The target is Conserved Prokaryal protein from the archaeon Sulfolobus acidocaldarius. The antibody Fv followed here is modelled against a site built around two strands and the loop between them, with neighboring helices and loops at its edges.

Target sequence: MAQLEAKEIEILRLLSTLYKQLHKEATRELGNELLPLDVGILNAISKGVNSPVKLAHTFGVSKSAITYAVDRLERRGYVLRVRSERDRRAITLQITDQGKQLLKRIEELYVTLVRRKLSVLSEEELNTLLSISTKLVERNKLTPVED

Starting Fv: VH: QVQLVQSGAEVKKPGASVKVSCKASGYTFTDDYLSWVRQAPGQGLEWMGVINYNGATIYAQKLQGRVTMTTDTSTSTAYMELRSLRSDDTAVYYCARWEGDDLDVWGQGTTVTVSS VL: DIQMTQSPSSLSASVGDRVTITCRASEDISDFLSWYQQKPGKAPKLLIYAGSSLATGVPSRFSGSGSGTDFTLTISSLQPEDFATYYCQQAYNGYTFGQGTKLEIK

This is the structural model for those sequences.
Amino acid sequence: MAQLEAKEIEILRLLSTLYKQLHKEATRELGNELLPLDVGILNAISKGVNSPVKLAHTFGVSKSAITYAVDRLERRGYVLRVRSERDRRAITLQITDQGKQLLKRIEELYVTLVRRKLSVLSEEELNTLLSISTKLVERNKLTPVED
Amino acid sequence: QVQLVQSGAEVKKPGASVKVSCKASGYTFTDDYLSWVRQAPGQGLEWMGVINYNGATIYAQKLQGRVTMTTDTSTSTAYMELRSLRSDDTAVYYCARWEGDDLDVWGQGTTVTVSS
Amino acid sequence: DIQMTQSPSSLSASVGDRVTITCRASEDISDFLSWYQQKPGKAPKLLIYAGSSLATGVPSRFSGSGSGTDFTLTISSLQPEDFATYYCQQAYNGYTFGQGTKLEIK
Repeated sequence: MAQLEAKEIEILRLLSTLYKQLHKEATRELGNELLPLDVGILNAISKGVNSPVKLAHTFGVSKSAITYAVDRLERRGYVLRVRSERDRRAITLQITDQGKQLLKRIEELYVTLVRRKLSVLSEEELNTLLSISTKLVERNKLTPVED
Repeated sequence: QVQLVQSGAEVKKPGASVKVSCKASGYTFTDDYLSWVRQAPGQGLEWMGVINYNGATIYAQKLQGRVTMTTDTSTSTAYMELRSLRSDDTAVYYCARWEGDDLDVWGQGTTVTVSS
Repeated sequence: DIQMTQSPSSLSASVGDRVTITCRASEDISDFLSWYQQKPGKAPKLLIYAGSSLATGVPSRFSGSGSGTDFTLTISSLQPEDFATYYCQQAYNGYTFGQGTKLEIK
């Protein structure tokens, strides 16, 4: 029992380590401009999730955490707020052209980093990893959490 | 007291570019966004884009790739450049101050005529 | 893109009449809607913002109502100076104008 569980636990730990390495490298390449949550929020805004209330719900975080993230995005020119604080009514968020360009740059960065990380594998190893990963994703498919 | 004063009328040939200026006075230029709106003869208003105090923009999809909006904070002046002009770009071009969710102050308009 | 549809495209009314112009959005825009008045040869002028708030210096005979997809501009007692074209604009996602409503005074 302990030896069998150790193998599965080791695989999980290694996958988690790999993901964290990729994320750390991506954050460093962005020059620490934005937090990971900020990038996720920007991407969600680009896809039509455009109010602080909807964003808080989508990411499972407080409205104040969304406010901080939106403030950072706006100061850097990646989103615009529609509505002044004078009215104190609902606010909607719109992604700027600069924000869209940032998301495109981030996508290209992740492709580059993933390629670099996987370059230590032979072609056969890469094909095997793809096959195993596909099997895992297809046979353990989870229903998306809906709110 | 708040004013937006635009540059004068322009006559251009197809394929050329036009750059319209919009000088602001009576408020702190860096506090608000500026939009550009055009109106072809006998037609309704068409929103062209907005620029914020950091120079970030949202352009109307139809104009993406042909329009550039900039600001010069030292002169409190916004600029709109439209390239590769066509005859259907003939219009009156307005700048307007975007405060919150509305366009509360408008320039006098700049007529741009594109004809061969 | 959010489409804004105004009704009617034009209308004629007499001084003193109550006039109603409608604007429908293709999707829910909450109250991110403004109304503008434009007289021939002039720049547009803001009348109503946030669906129902009267802009500074606009006569109280103008009012706005609605939320979501259906919005109304009302002139309670039409005056001769109200001859103009009226536009709605959404700012919820993008910044689309309606096609306009021309008001003619009989």

All structures and outcomes here come from computation, and none from measurement. Numbering runs sequentially along each chain rather than by an antibody scheme. Antibody residues are marked heavy or light, and each variant is made from, and compared with, the current lead.

In the starting model, heavy CDR2 lies against target G77, L80 and I95 through Q98, while heavy W98 rests on target V82. Light F32 and light CDR3 cover the strands around target T92 and Q94.

The first variant combines heavy D101A with light Y95W, both in CDR3 loops. The aspartate only grazes target V82 and R83, and the tyrosine leans on target Q94. The pair is computed to be favorable and becomes the current lead. The alanine remains peripheral, but the tryptophan reaches target V82 as well as Q94, and light F32 gains contact with target S84. A broader ring may bridge the strands better, though removing the acid could also contribute.

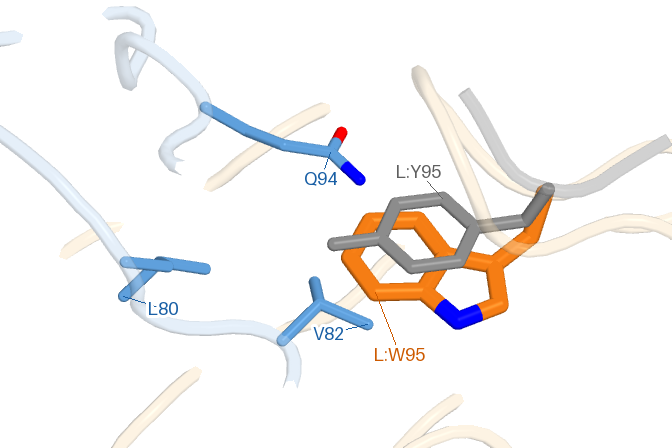
Light Y95W beside target L80, V82 and Q94, with the old side chain in gray, the new one in orange and target residues in blue. Throughout, dashed lines are the polar contacts of just the one model drawn; only those that persist from model to model count as bonds in the text.

Light A91P changes a CDR3 alanine whose backbone hydrogen-bonds to target Q94. The mutation is predicted to be harmless but no improvement, so it is not kept. Proline preserves the bond and touches target V82, while heavy W98 loses contact with target L80. The gain and loss may simply cancel.

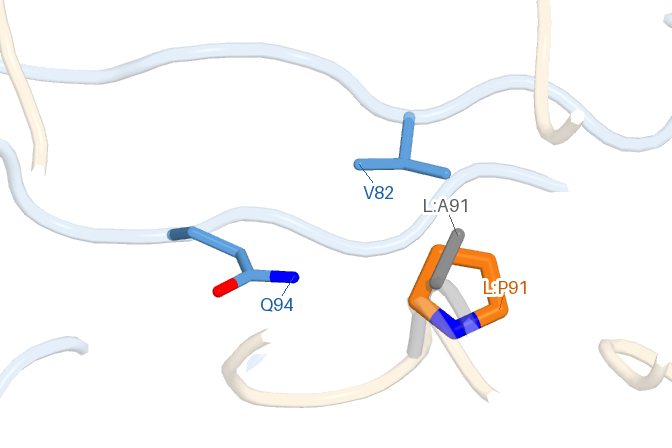
Light A91P with target V82 and Q94.

Heavy N54S/T57D alters CDR2. The asparagine hydrogen-bonds to the backbone of target R75, and the threonine uses both backbone and side chain to bond with target D97 and Q98. This variant is strongly disfavored by the calculation and is dropped. The antibody cannot be placed reliably, so there are no new contacts to read. Putting a carboxylate beside target D97 plausibly replaces a hydrogen bond with repulsion, but the serine's share is unknown.

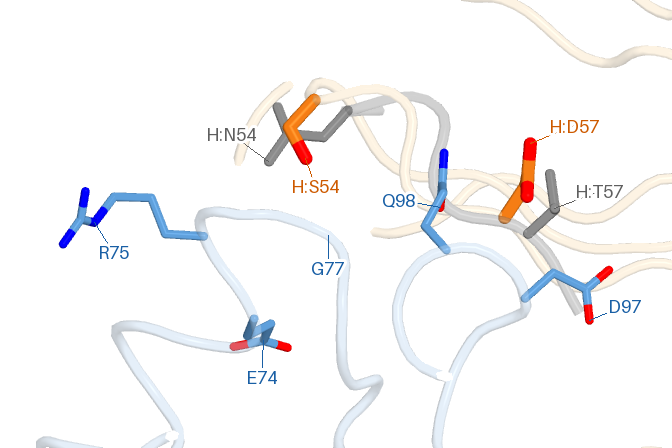
Heavy N54S/T57D with target E74, R75, G77, D97 and Q98.

Light F32L/Y92S replaces two aromatics. The CDR1 phenylalanine lies across target V82, S84 and T92. The CDR3 tyrosine rests on target T92, hydrogen-bonds to N50, and bonds through its backbone to T92 and Q94. The result is inferior by the score, and both rings stay. Leucine no longer reaches target S84, and serine loses T92 while making backbone bonds to N50 and Q94. The smaller side chains probably cover the strands less well, although their effects cannot be separated.

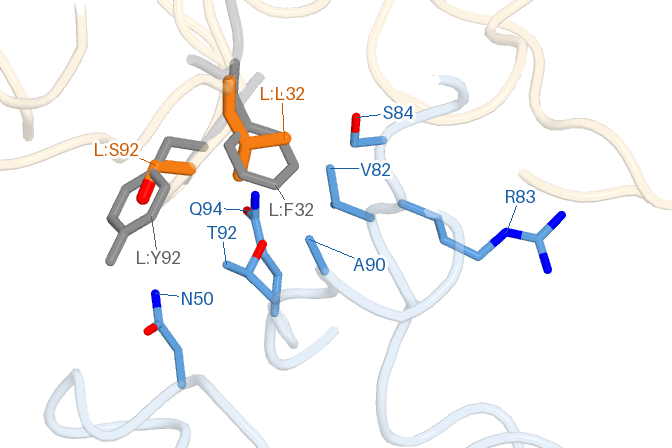
Light F32L/Y92S with target N50, V82, S84, T92 and Q94 among the surrounding residues.

Heavy A56D puts an acid where a CDR2 methyl group nestles against target G77 and T96. It is expected to hurt badly and is discarded. No dependable model of the complex emerges. A likely explanation is that this close approach leaves little room for a larger group, especially a charged one that needs water around it.

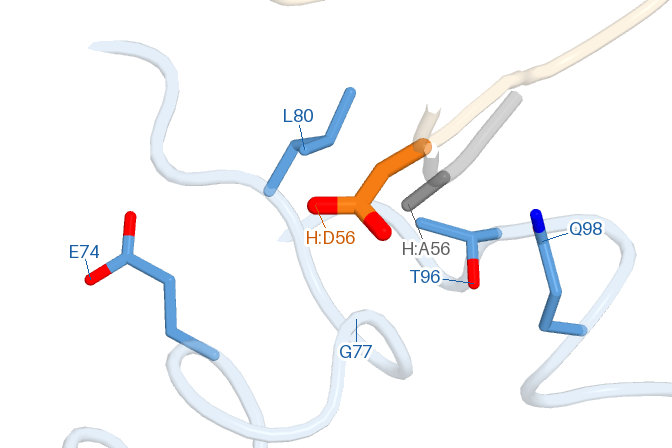
Heavy A56D with target E74, G77, L80, T96 and Q98.

Heavy A56N replaces the same alanine, next to target G77 and T96, with a neutral amide. The mutation is predicted to be harmful, though less so than aspartate, and alanine remains. Asparagine touches target G77 but loses T96, and neighboring heavy T57 gives up a hydrogen bond to target Q98. Together, the two substitutions suggest that polar bulk fits poorly here and that negative charge adds to the cost.

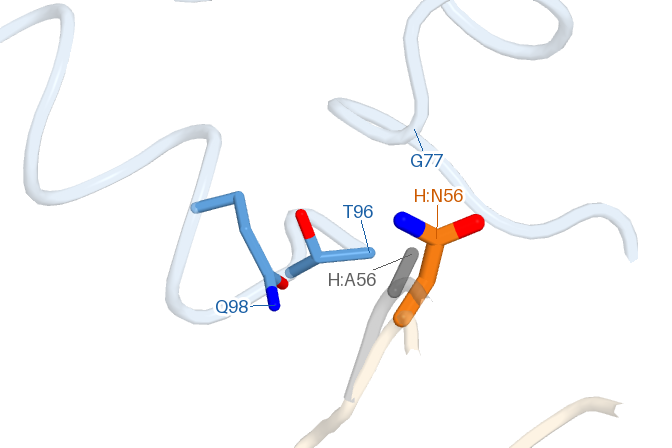
Heavy A56N with target G77, T96 and Q98.

Light Y49H changes a framework tyrosine that sits against target E85, in the loop between the strands. The calculation favors it, making this the current lead. Histidine keeps that contact, and a backbone hydrogen bond appears between heavy A101 and target R83. The smaller ring may let heavy CDR3 settle against the target, which would make the benefit indirect.

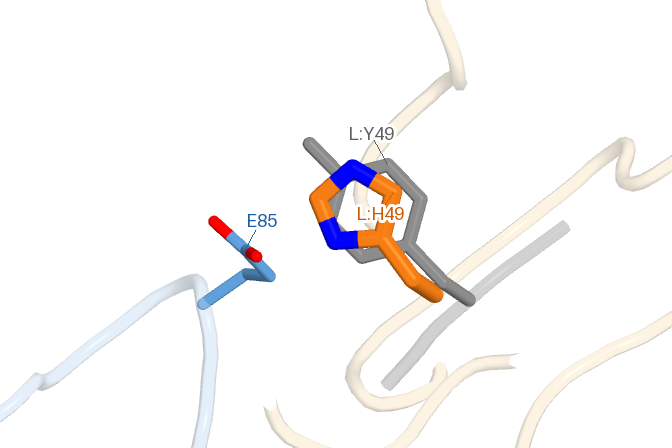
Light Y49H with target E85.

Heavy D102G removes a CDR3 carboxylate that lies close to another, that of target E85. This is predicted to be helpful and is carried forward. Glycine makes no lasting target contact, but heavy E99 trades its own proximity to target E85 for a salt bridge with R86. Heavy Y33 also meets target R81, and light A50 meets target S84, although the recently gained heavy A101 backbone bond disappears. Relief of charge repulsion is the likely reason, perhaps aided by glycine's flexibility.

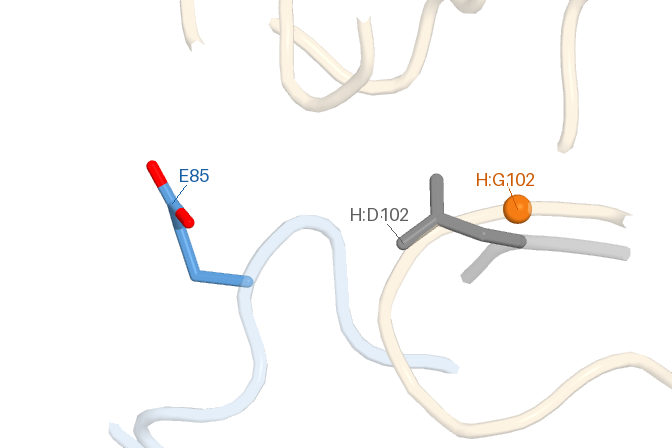
Heavy D102G with target E85.

Heavy A101D with light A91P restores the original aspartate and revisits the proline. The heavy alanine just brushes target S84, while the light one has its backbone bond to target Q94. The combination is computed to be unfavorable and is set aside. Proline keeps the bond, but aspartate only skims target R83 through E85, and the salt bridge from heavy E99 to target R86 is lost. Since proline was neutral earlier, suspicion falls on the acid near target E85, though the background has changed since then.

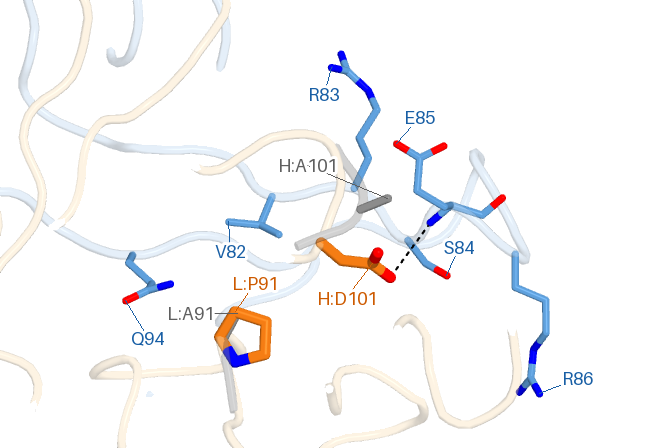
Heavy A101D and light A91P with target V82 through R86 and Q94.

Light Y92F removes the hydroxyl from a tyrosine that hydrogen-bonds to target N50 and lies against N50 and T92. By the score, the variant is level with the current lead, which stays in place. Phenylalanine loses the side-chain bond but retains the ring contacts and the backbone bonds to target T92 and Q94. The ring seems to matter more than the hydroxyl, though a new backbone bond between heavy G100 and target E85 may mask a cost.

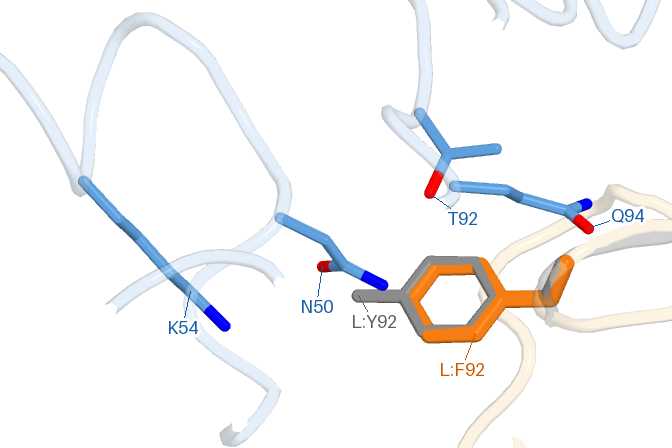
Light Y92F with target N50, K54, T92 and Q94.

Light S53Y/N93A changes a CDR2 serine that hydrogen-bonds to target E85 and a CDR3 asparagine in faint contact with target Q94. The pair is expected to hurt and is not adopted. Tyrosine leans on target R86 instead of bonding to E85, heavy E99 loses its salt bridge, and the alanine stays marginal. The bulky ring may disturb the polar pairings around this loop, but neither mutation is tested alone.

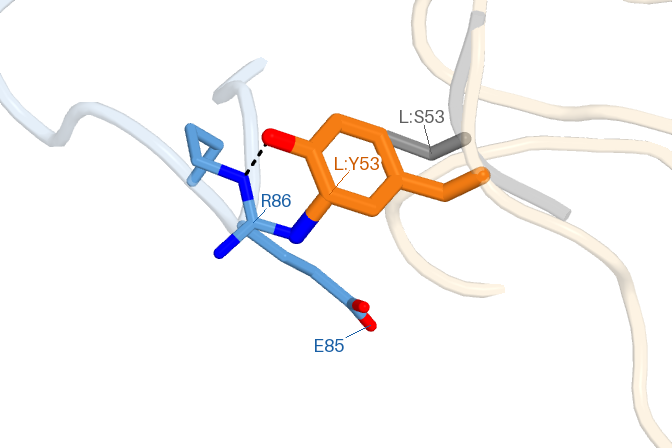
Light S53Y with target E85 and R86.

Heavy Y59R with light A91Y changes two residues that engage the target through their backbones, the heavy CDR2 tyrosine with target D97 and the light alanine with target Q94. This variant is superior by the score and becomes the current lead. Both backbone bonds survive. Arginine adds a salt bridge to target D97, while the new tyrosine covers target V82 and S84 and hydrogen-bonds to the S84 backbone. Nearby, light Y92 gains bonds to target N50 and K54. Each mutation appears to put an idle side-chain position to use, and either or both could explain the gain.

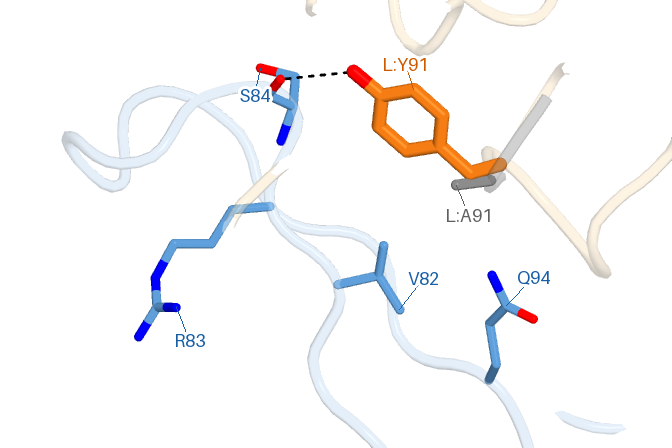
Light A91Y with target V82, R83, S84 and Q94.

Heavy N52Y enlarges a CDR2 residue that touches target L80. It is disfavored by the calculation, so asparagine stays. The ring still touches only that leucine. Some contacts appear elsewhere, but heavy A56 loses target T96 and heavy E99 loses its salt bridge. Although an aromatic ring is a reasonable partner for leucine, its bulk may shift the antibody here.

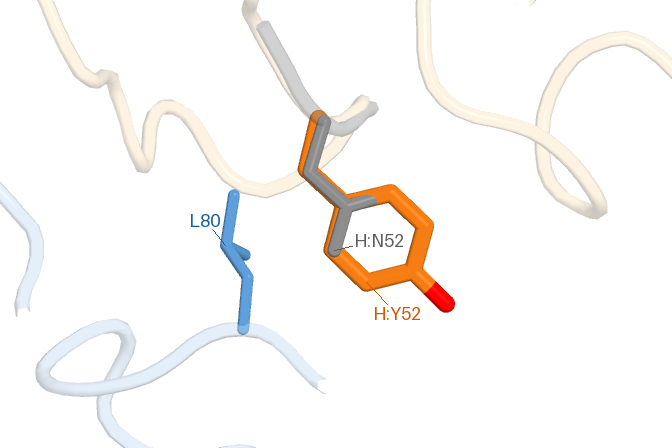
Heavy N52Y with target L80.

Heavy E99D with light S53T makes two conservative changes, to the glutamate paired with target R86 and the serine bonded to target E85. They are predicted to be harmful and are left out. Neither replacement holds a steady target contact, and light Y91 loses target S84, although light D31 picks up a salt bridge to target R86. Aspartate may be too short, and threonine's extra methyl may misalign its hydroxyl; the pair does not reveal which matters.

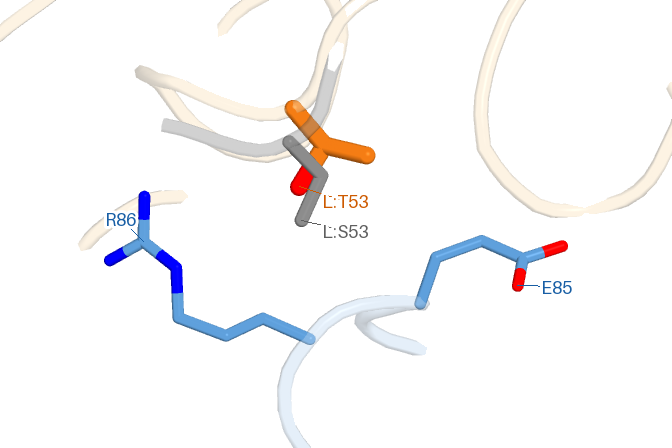
Light S53T with target E85 and R86.

The best design overall carries heavy Y59R/D101A/D102G and light Y49H/A91Y/Y95W. It is far superior to the start by the score, and its predicted interface is moderately confident.

Final Fv: VH: QVQLVQSGAEVKKPGASVKVSCKASGYTFTDDYLSWVRQAPGQGLEWMGVINYNGATIRAQKLQGRVTMTTDTSTSTAYMELRSLRSDDTAVYYCARWEGAGLDVWGQGTTVTVSS VL: DIQMTQSPSSLSASVGDRVTITCRASEDISDFLSWYQQKPGKAPKLLIHAGSSLATGVPSRFSGSGSGTDFTLTISSLQPEDFATYYCQQYYNGWTFGQGTKLEIK

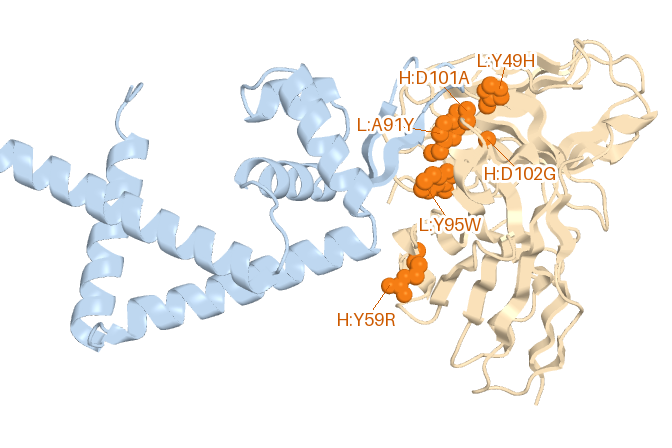
The whole final complex, with the target in pale blue, the antibody in pale orange and the side chains that differ from the start as orange spheres.

Against this target, the predictions favor aromatic cover over the strands around target V82, T92 and Q94, supplied by light F32, Y91, Y92 and W95 and heavy W98. Phenylalanine does about as well at light 92 in the background where it is tried. In heavy CDR2, they favor compact N52 against target L80, small A56 against target G77 and T96, and hydrogen-bonding T57 and positive R59 at target D97. Heavy Y33 and I58, never varied, add further contact with target L80.

At the target's E85 and R86 loop, the favored arrangement has histidine at light 49, serine at light 53, a glutamate at heavy 99 that reaches the arginine, and small uncharged residues at heavy 101 and 102. The predictions argue against acids crowding target E85, extra bulk at heavy 52 or light 53, and shrinking light F32 and Y92 together. The steepest predicted losses come in variants that put aspartate at heavy 56 or 57.